# Edits to a minibinder against an actinomycete CBS domain-containing protein

Target, a CBS domain-containing protein from Actinomycetes: MENPEVRSLMNTAPYSVGEDETLLMAWEVLERSGQRALPVVRADGCCAGVLDRAELAVACAGDVLSRRRVRDLVRSRRTARIHPEESVSHAASVMTEEDTDALPVTDRHGQLVGLLMSRDYVAAAAGLHHRAAAAAVSERPARVTLPGLPPQPAERERGIVIP

Starting minibinder, 92 residues: SDDDDNLVVEVDESAFDEEGGFVIIVAKNKGKIPKLFRISKKAFNRFKKEKIKDEKELERVLLKLGRKLAKKKGHTGSLSYEDLLEVYEELQ

Predicted complex (target, then binder):
């Protein structure tokens, strides 16, 4: 029937990293986000590219993490992009043609507005489109999370009934 | 419609401690690209030691900071001791 738009499948709130940030910062963002690809932005929010986890791990080998900048990895190549109103079938074609698992989604001014991953198609096919993400963000008042012991999933002490 | 309805401010230390390390401050709103800002661990700890009496006061400062960061056009950047101090003074 309908060929859905990219916006219906994409992550609308991806973590991103500035092109002037160090590779160390990019690694920290990937570590915290659990994302497999990381959109790169300029100071004004325009997309400058995307990094995948494997290439960042390779670039971070050795002792260059704090001296090299994200722009050093992305400015030497073209990064395919997609608009949120384009069809998911077209985006899949672009992923295939460009041999990438990730497309940054941009508006007509080049501003980053989302991230589309090949795994988003797999999740949609499985009936899992973004359910976990929606549940994570909709239920709490404004709050602060401070550093401490490593966070754990809800355990027996946090409201799991103990027989 | 309410910008801070689902605001979450996360604070954590970098896993790598090069150049003394960083504290990473993340301001997240539902449906918006998260804002990530860093401050040197030294500057952050100095601020806590000099200005903060308890954890609740720190939380109020960080929440107000997060609201300011959520409104910035850029998604990433650096913060200084003075950025924290400015927010602290606005709350007094």
């Amino acid at each position: 029937m309908e060929n859905p738009e990219v916006r219906s499948l994409m992550n609308t709130a991806p973590y991103s990293v500035g092109e002037d940030e160090t590779l160390l910062m990019a690694w920290e963002v990937l570590e915290r986000s659990g994302q497999r690809a990381l959109p790169v932005v300029r100071a004004d929010g325009c997309c400058a590219g995307v990094l995948d986890r494997a290439e960042l791990a390779v670039a971070c080998a050795g002792d260059v993490l704090s001296r090299r900048r994200v722009r050093d990895l992305v400015r030497s190549r073209r990064t395919a992009r997609i608009h949120p109103e384009e069809s998911v079938s077209h985006a899949a074609s672009v992923m295939t043609e460009e041999d990438t698992d990730a497309l940054p989604v941009t508006d007509r001014h080049g501003q980053l507005v989302g991230l589309l991953m090949s795994r988003d198609y797999v999740a949609a096919a499985a009936g899992l489109h973004h359910r976990a993400a929606a549940a994570a963000v909709s239920e709490r008042p404004a709050r602060v999370t401070l550093p401490g012991l490593p966070p754990q999933p809800a355990e027996r002490e946090r409201g799991i009934v103990i027989p | 419609s309410d910008d801070d309805d689902n605001l979450v401010v996360e604070v954590d230390e970098s896993a790598f401690d090069e150049e003394g390390g960083f504290v990473i401050i993340v301001a997240k709103n539902k449906g918006k690209i998260p804002k990530l800002f860093r401050i040197s661990k030294k500057a952050f700890n100095r601020f806590k030691k000099e200005k903060i009496k308890d954890e609740k006061e720190l939380e109020r400062v960080l929440l107000k900071l997060g609201r300011k960061l959520a409104k910035k056009k850029g998604h990433t950047g650096s913060l200084s001791y003075e950025d924290l101090l400015e927010v602290y003074e606005e709350l007094q």

At the starting site, the binder's first strand ran alongside target Arg143 to Thr145, with backbone hydrogen bonds from binder Leu7, Val9 and Val11. Its second helix covered target Val144 and Leu146. Its sheet and loops met target Tyr15 and the helix carrying target Leu24, Met25, Glu28 and Arg32.

All structures and binding outcomes were computed, and none was measured. Each step applied its edits to the best binder so far, called the working design.

Step 1. With Leu7Glu + Lys30Arg + Thr76Ser, predicted affinity fell sharply. Binder Leu7 had made a backbone hydrogen bond to target Arg143, while binder Thr76 had rested on target Val17 and bonded to the backbone of target Gly18. Serine lacks threonine's methyl group and glutamate adds charge, but the variant could not be placed reliably, so the cause remained open.

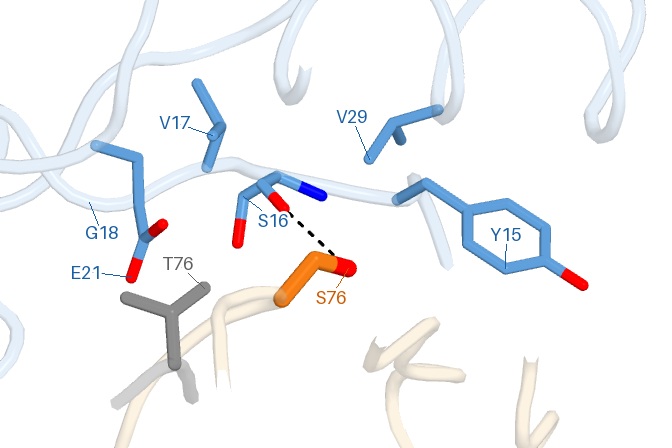
Thr76Ser near target Val17 and Gly18, with the old side chain in gray, the new one in orange and target residues in blue. Here and below, any dashes link polar atoms that lie close in one sampled model; the text follows the consensus of the predictions, so the two can differ.

Step 2. Ala15Asn + Glu55Leu seemed to hurt modelled binding. The backbone of binder Ala15 had bonded to target Glu28, and binder Glu55 had lain against target Leu146. Leucine might have suited that nonpolar neighbour, but no dependable pose emerged to show what either edit did.

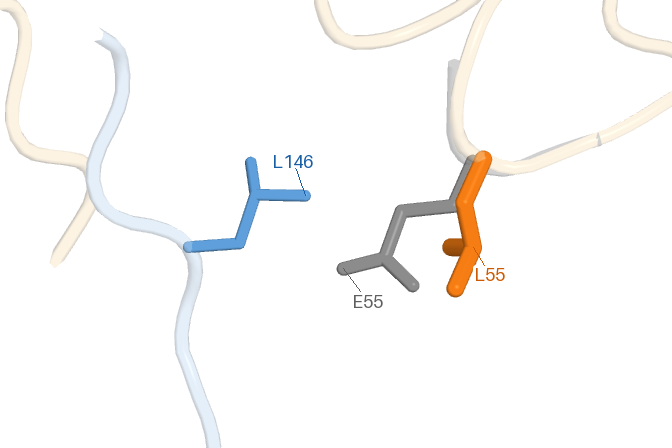
Glu55Leu beside target Leu146, overlaid on the earlier pose.

Step 3. The Asp4Pro + Lys32Phe mutant was expected to bind far less avidly than the working design. Binder Asp4 had only grazed target Ala142, as had binder Lys32 with target Thr12 and Ala13. These marginal loop contacts did not explain so large a loss, and the mutant's position was uncertain.

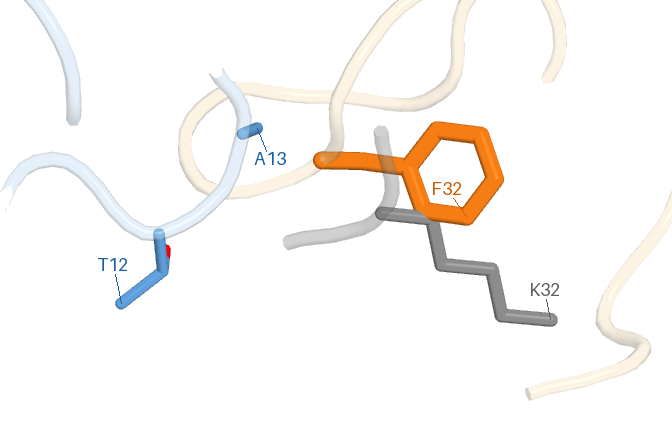
Lys32Phe near target Thr12 and Ala13, overlaid on the earlier pose.

Step 4. Ser14Tyr + Lys32Tyr appeared strongly unfavorable to predicted binding. Binder Ser14 had sat just within reach of target Glu28 and Arg32, and the new contacts could not be assigned. An aromatic ring at binder position 32 again accompanied a large loss, which suggested a poor fit, although neither ring was tested alone.

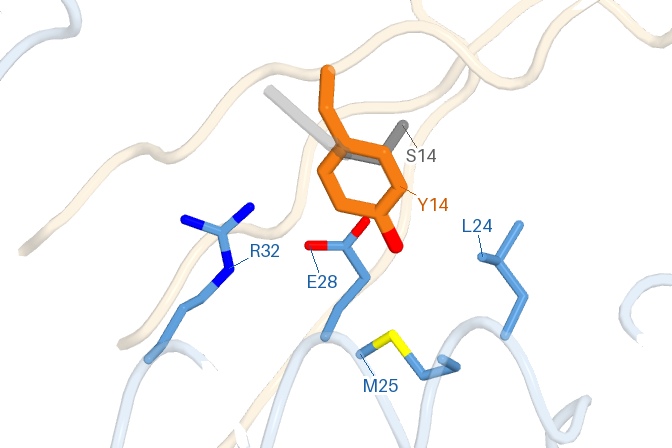
Ser14Tyr near target Glu28 and Arg32, overlaid on the earlier pose.

Step 5. With Val26Leu + His75Gln, predicted affinity improved. Binder His75 had leaned on target Val41, whereas the glutamine hydrogen-bonded to the backbone and side chain of target Ser16, plausibly because its flexible amide suited that polar site. Binder Leu26 made no lasting contact. As the pose shifted, binder Phe16 and Glu18 reached target Leu65, and binder Ile24 left target Met25. Neither edit could be credited alone, and both entered the working design.

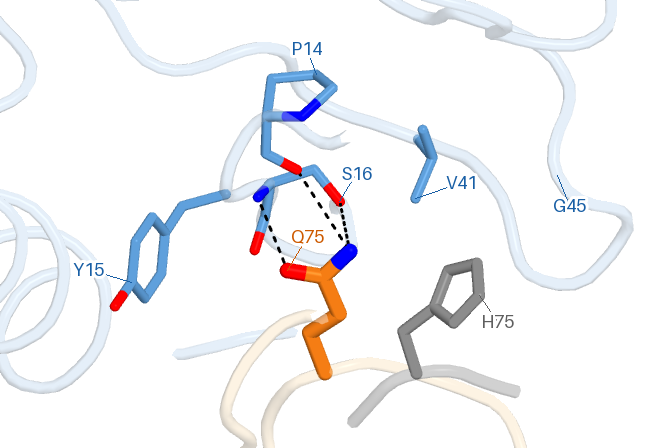
His75Gln with target Ser16, Val41 and Gly45.

Step 6. Asp12Phe + Val87Ala seemed to weaken computed binding. Binder Phe12 still lay against target Arg32 but could not keep the aspartate's salt bridge, while binder position 87 stayed off the interface. In the altered pose, binder Leu26 met target Tyr15, and binder Phe16 left target Trp27 and Leu65. The loss may have reflected this rearrangement or poorer packing within the binder, and neither edit was kept.

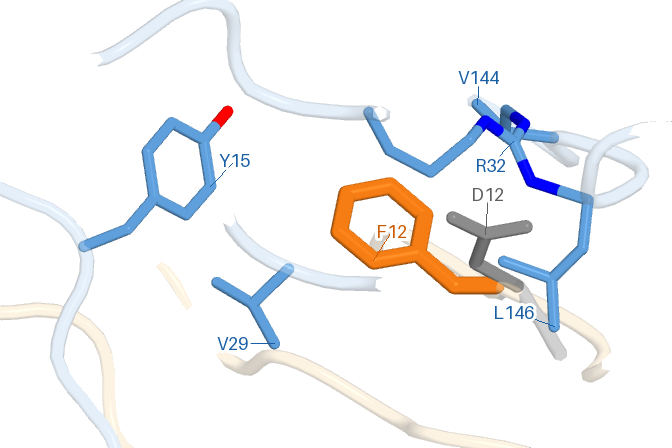
Asp12Phe near target Tyr15 and Arg32, with the old binder overlaid on the new pose.

Step 7. The Lys30Tyr + Pro34Tyr + Gln75Tyr mutant was predicted to bind much more weakly than the working design. Binder Lys30 had contacted target Val137, binder Pro34 had sat against target Tyr15 and Ala135, and binder Gln75 had bonded to target Ser16. No credible pose remained. Bulky rings may have crowded these loops, which also lost a rigid proline and a hydrogen-bonding amide.

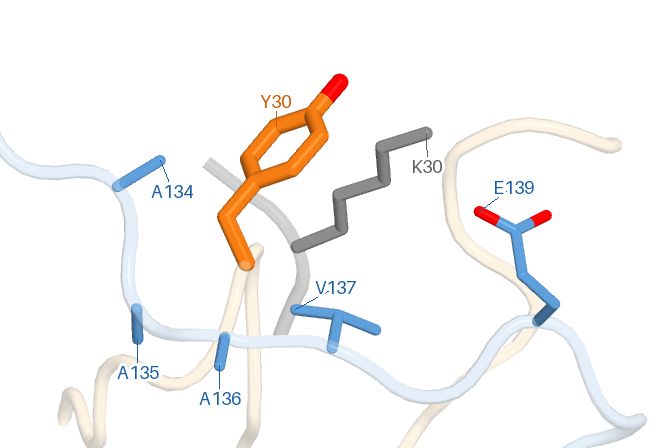
Lys30Tyr near target Ala135 and Val137, overlaid on the earlier pose.

Step 8. Val8Glu + Val9Asp + Gly77Met appeared highly unfavorable to modelled binding. Binder Val8 had rested on target Arg143, and binder Val9 had paired with the backbone of target Arg143 and Thr145. Valine favors an extended strand, whereas aspartate supports one poorly. Disrupted pairing was therefore a reasonable inference, though there was no trustworthy structure to confirm it.

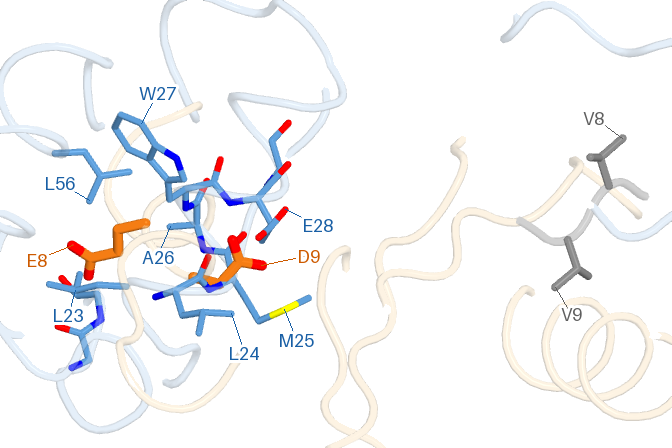
Val8Glu + Val9Asp overlaid on the earlier pose, with target residues including Leu24, Met25 and Glu28.

Step 9. With Asp12Leu + Ile33Val + Leu58Pro, computed affinity dropped steeply. The edits removed the charge paired with target Arg32, shortened a side chain lying on target Ala13 and Tyr15, and put proline in the binder's second helix. Proline may have distorted that helix, but the complex was too uncertain to tell.

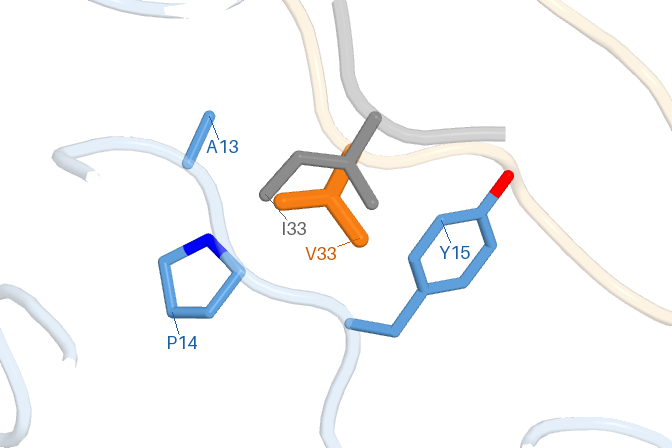
Ile33Val near target Ala13, Pro14 and Tyr15, overlaid on the earlier pose.

Step 10. Phe16Pro + Lys30Glu + Tyr81Phe seemed to hurt predicted binding severely. Binder Phe16 had nestled among target Leu24, Trp27 and Leu65, a nonpolar patch that proline probably could not cover. The charge reversal beside target Val137 may also have mattered, while binder Tyr81 had made no steady contact. The variant had no well-defined pose.

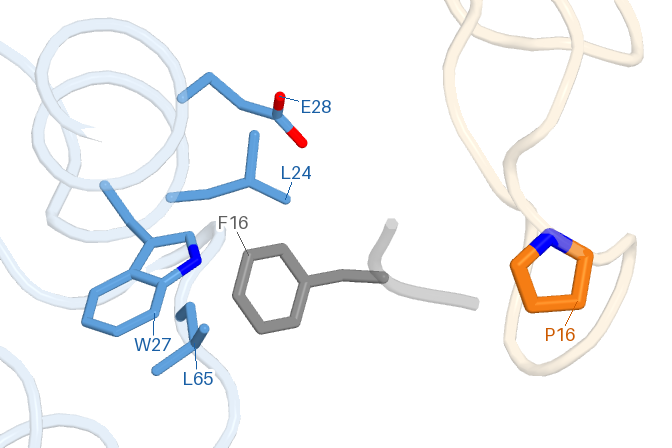
Phe16Pro near target Leu24, Trp27 and Leu65, overlaid on the earlier pose.

Step 11. The Glu10Asp + Glu18Tyr + Arg67Asn mutant was expected to bind far less tightly than the working design. Binder Glu18 had hydrogen-bonded to target Leu65 and Ser66, and binder Glu10 had lain along target Thr145. Tyrosine was unlikely to reproduce a carboxylate's hydrogen bonds, although the new contacts could not be established.

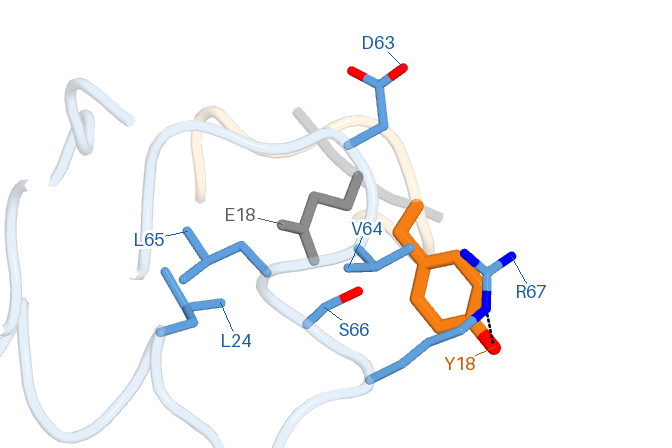
Glu18Tyr with target Val64, Leu65 and Ser66.

Step 12. Phe16Arg + Leu58Val appeared very unfavorable to computed binding. A charged side chain replaced the ring beside target Leu24, Trp27 and Leu65, whereas binder Leu58 had merely brushed target Leu146. No reliable placement was found. Together with step 10, this suggested that binder position 16 needed nonpolar bulk.

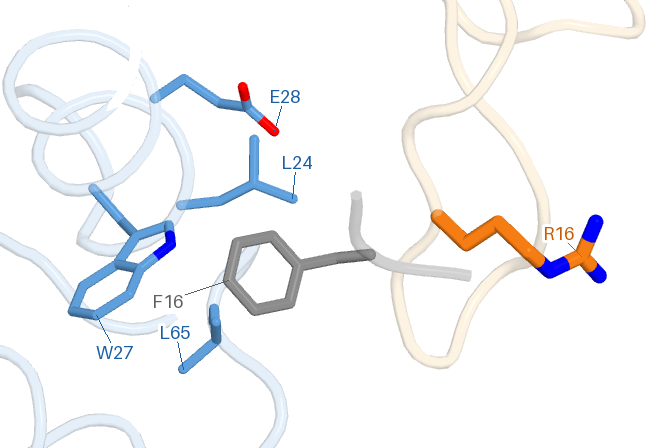
Phe16Arg near target Leu24, Trp27 and Leu65, overlaid on the earlier pose.

Step 13. With Leu7Met + Ser14Ala + Leu62Met, predicted affinity worsened greatly. Binder Met7 lost the backbone hydrogen bond to target Arg143, and binder Ala14, lacking a hydroxyl, no longer bonded to target Glu28. Binder Met62 stayed on target Val144. The pose moved, bringing binder Phe44 onto target Leu149 but breaking a bond between binder Glu19 and target Ser66. The lost hydrogen bonds probably outweighed the added packing.

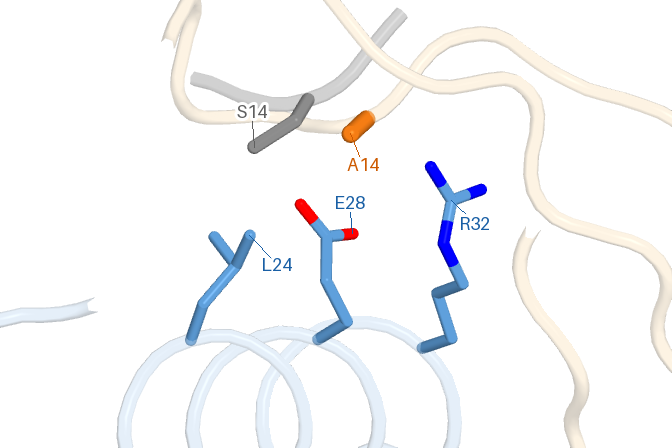
Ser14Ala with target Leu24, Glu28 and Arg32.

Step 14. Asp12Phe + Leu26Val + Glu55Lys seemed to help modelled binding greatly, and all three edits were carried forward. In a shifted pose, binder Phe12 gave up the salt bridge but lay against both target Tyr15 and Arg32, whose flat groups suit an aromatic ring. The restored binder Val26 also met target Tyr15, and binder Glu10 hydrogen-bonded to it. Binder Lys55 kept contact with target Leu146 but not Leu149. Because Asp12Phe had accompanied a loss in step 6, its value probably depended on context, perhaps on the smaller valine leaving it room beside the tyrosine.

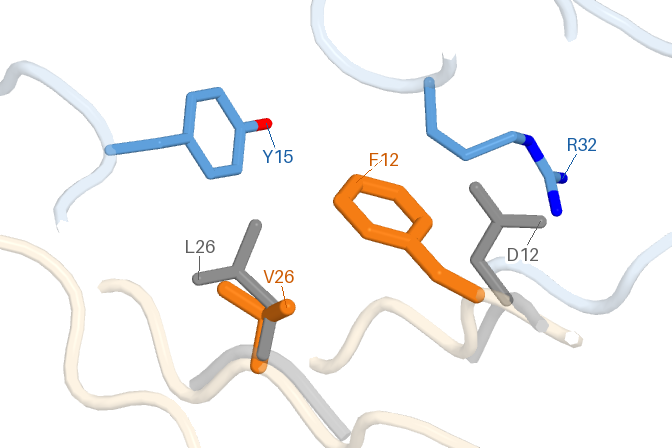
Asp12Phe + Leu26Val near target Tyr15 and Arg32, with the old binder overlaid on the new pose.

Step 15. The Asn29Arg + Asp54Ser + Gly74Lys mutant was predicted to bind more avidly than the working design, and replaced it. Binder positions 29 and 54 made no persistent target contact before or after, and binder Lys74, like the glycine, only skimmed target Ala43. Binder Lys28 gained packing against target Tyr15. All three edits made the binder more positive, which may have helped, but their own contacts did not explain the gain.

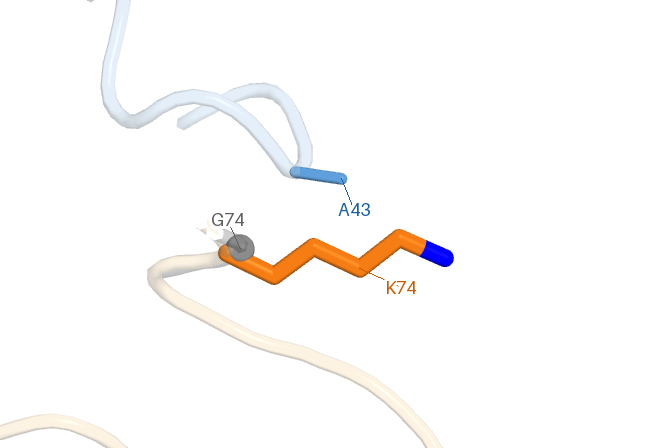
Gly74Lys beside target Ala43.

Step 16. Asn6Leu + Leu7Phe + Thr76Gln appeared unfavorable to predicted binding. Binder Leu6 settled on target Glu139, and binder Phe7 reached target Ala142 while keeping its backbone bond. Binder Gln76 added contact with target Val17 and a hydrogen bond to the backbone of target Ser16. However, packing was lost between binder Lys28 and target Tyr15 and between binder Gln75 and target Gly45, which may have cost more than the additions gained.

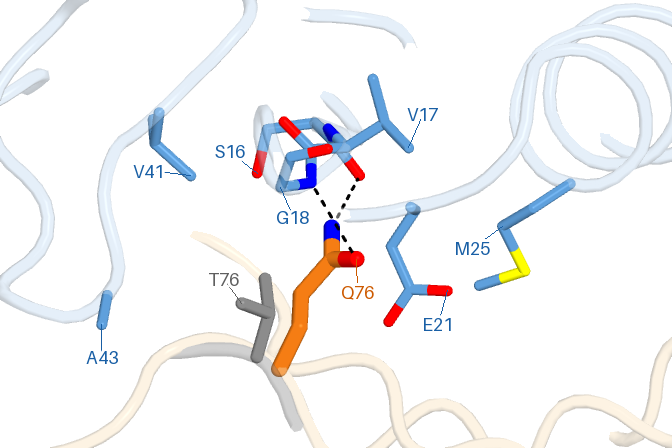
Thr76Gln with target Ser16, Val17 and Gly18.

Step 17. With Leu7Tyr + Glu13Tyr + Ile24Met, computed affinity fell far below that of the working design. Binder Tyr7 lost the backbone bond to target Arg143, and binder Tyr13 lost that to target Arg32, resting instead on target Pro147. Binder Met24 kept target Met25 and reached Glu21. The shifted pose also brought binder Arg38 near target Arg69, so repulsion may have compounded the loss of backbone anchors.

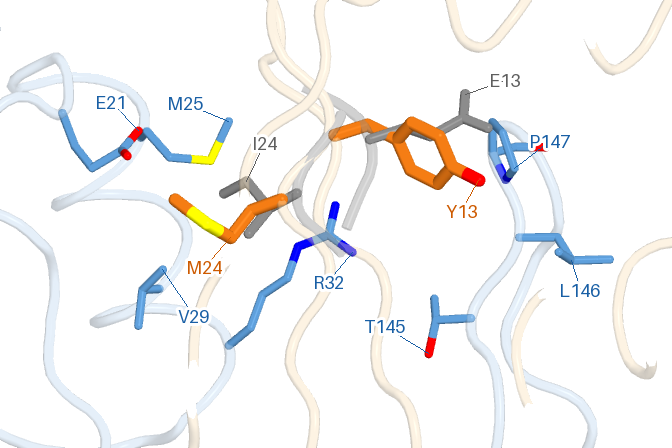
Glu13Tyr + Ile24Met with target Glu21, Met25, Arg32 and Pro147.

The best design overall came from step 15 and was predicted to bind far better than the start. It carried Asp12Phe + Asn29Arg + Asp54Ser + Glu55Lys + Gly74Lys + His75Gln, with binder position 26 back at valine.

Final sequence: SDDDDNLVVEVFESAFDEEGGFVIIVAKRKGKIPKLFRISKKAFNRFKKEKIKSKKELERVLLKLGRKLAKKKKQTGSLSYEDLLEVYEELQ

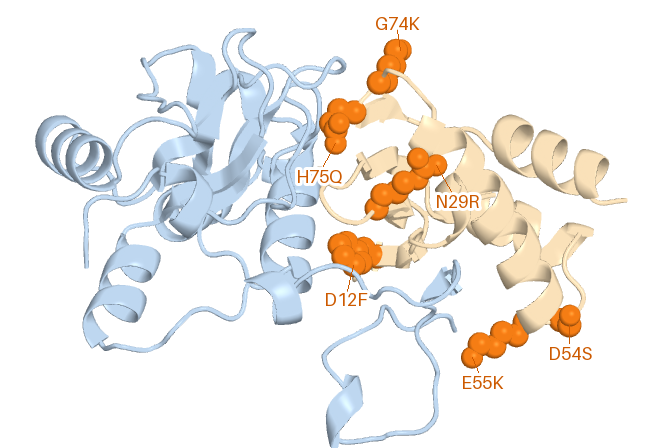
The final complex, with the target in pale blue, the binder in pale orange and side chains that differ from the start as orange spheres.

The predictions favored a binder that paired its backbone with target Arg143 and Thr145, using leucine at binder position 7 and strand-forming valines at 8 and 9. Nearby, binder Val11, Leu62 and Leu63, with the long side chains of Lys55 and Glu59, covered target Ala142, Val144 and Leu146. Target Tyr15 was best served by an aromatic ring at binder position 12, a compact valine at 26 and hydrogen bonds from binder Glu10 and Lys28. Nonpolar binder Phe16, Phe22, Ile24 and Leu36 covered the target helix, and binder Ile33 and Pro34 met target Pro14. Binder Arg38 supplied a positive charge for target Glu21, while the backbones of binder Glu13 and Gln75 bonded to target Arg32 and Ala43, respectively.

The predictions disfavored combinations that put acids at binder positions 8 and 9, proline in the second helix or rings at 32, as well as those that replaced binder Leu7 or Phe16. Because edits always came in groups, these preferences remained inferences. In general, the models rewarded closer packing around target Tyr15 with the strand pairing intact, and did not reward extra packing gained at the expense of that pairing.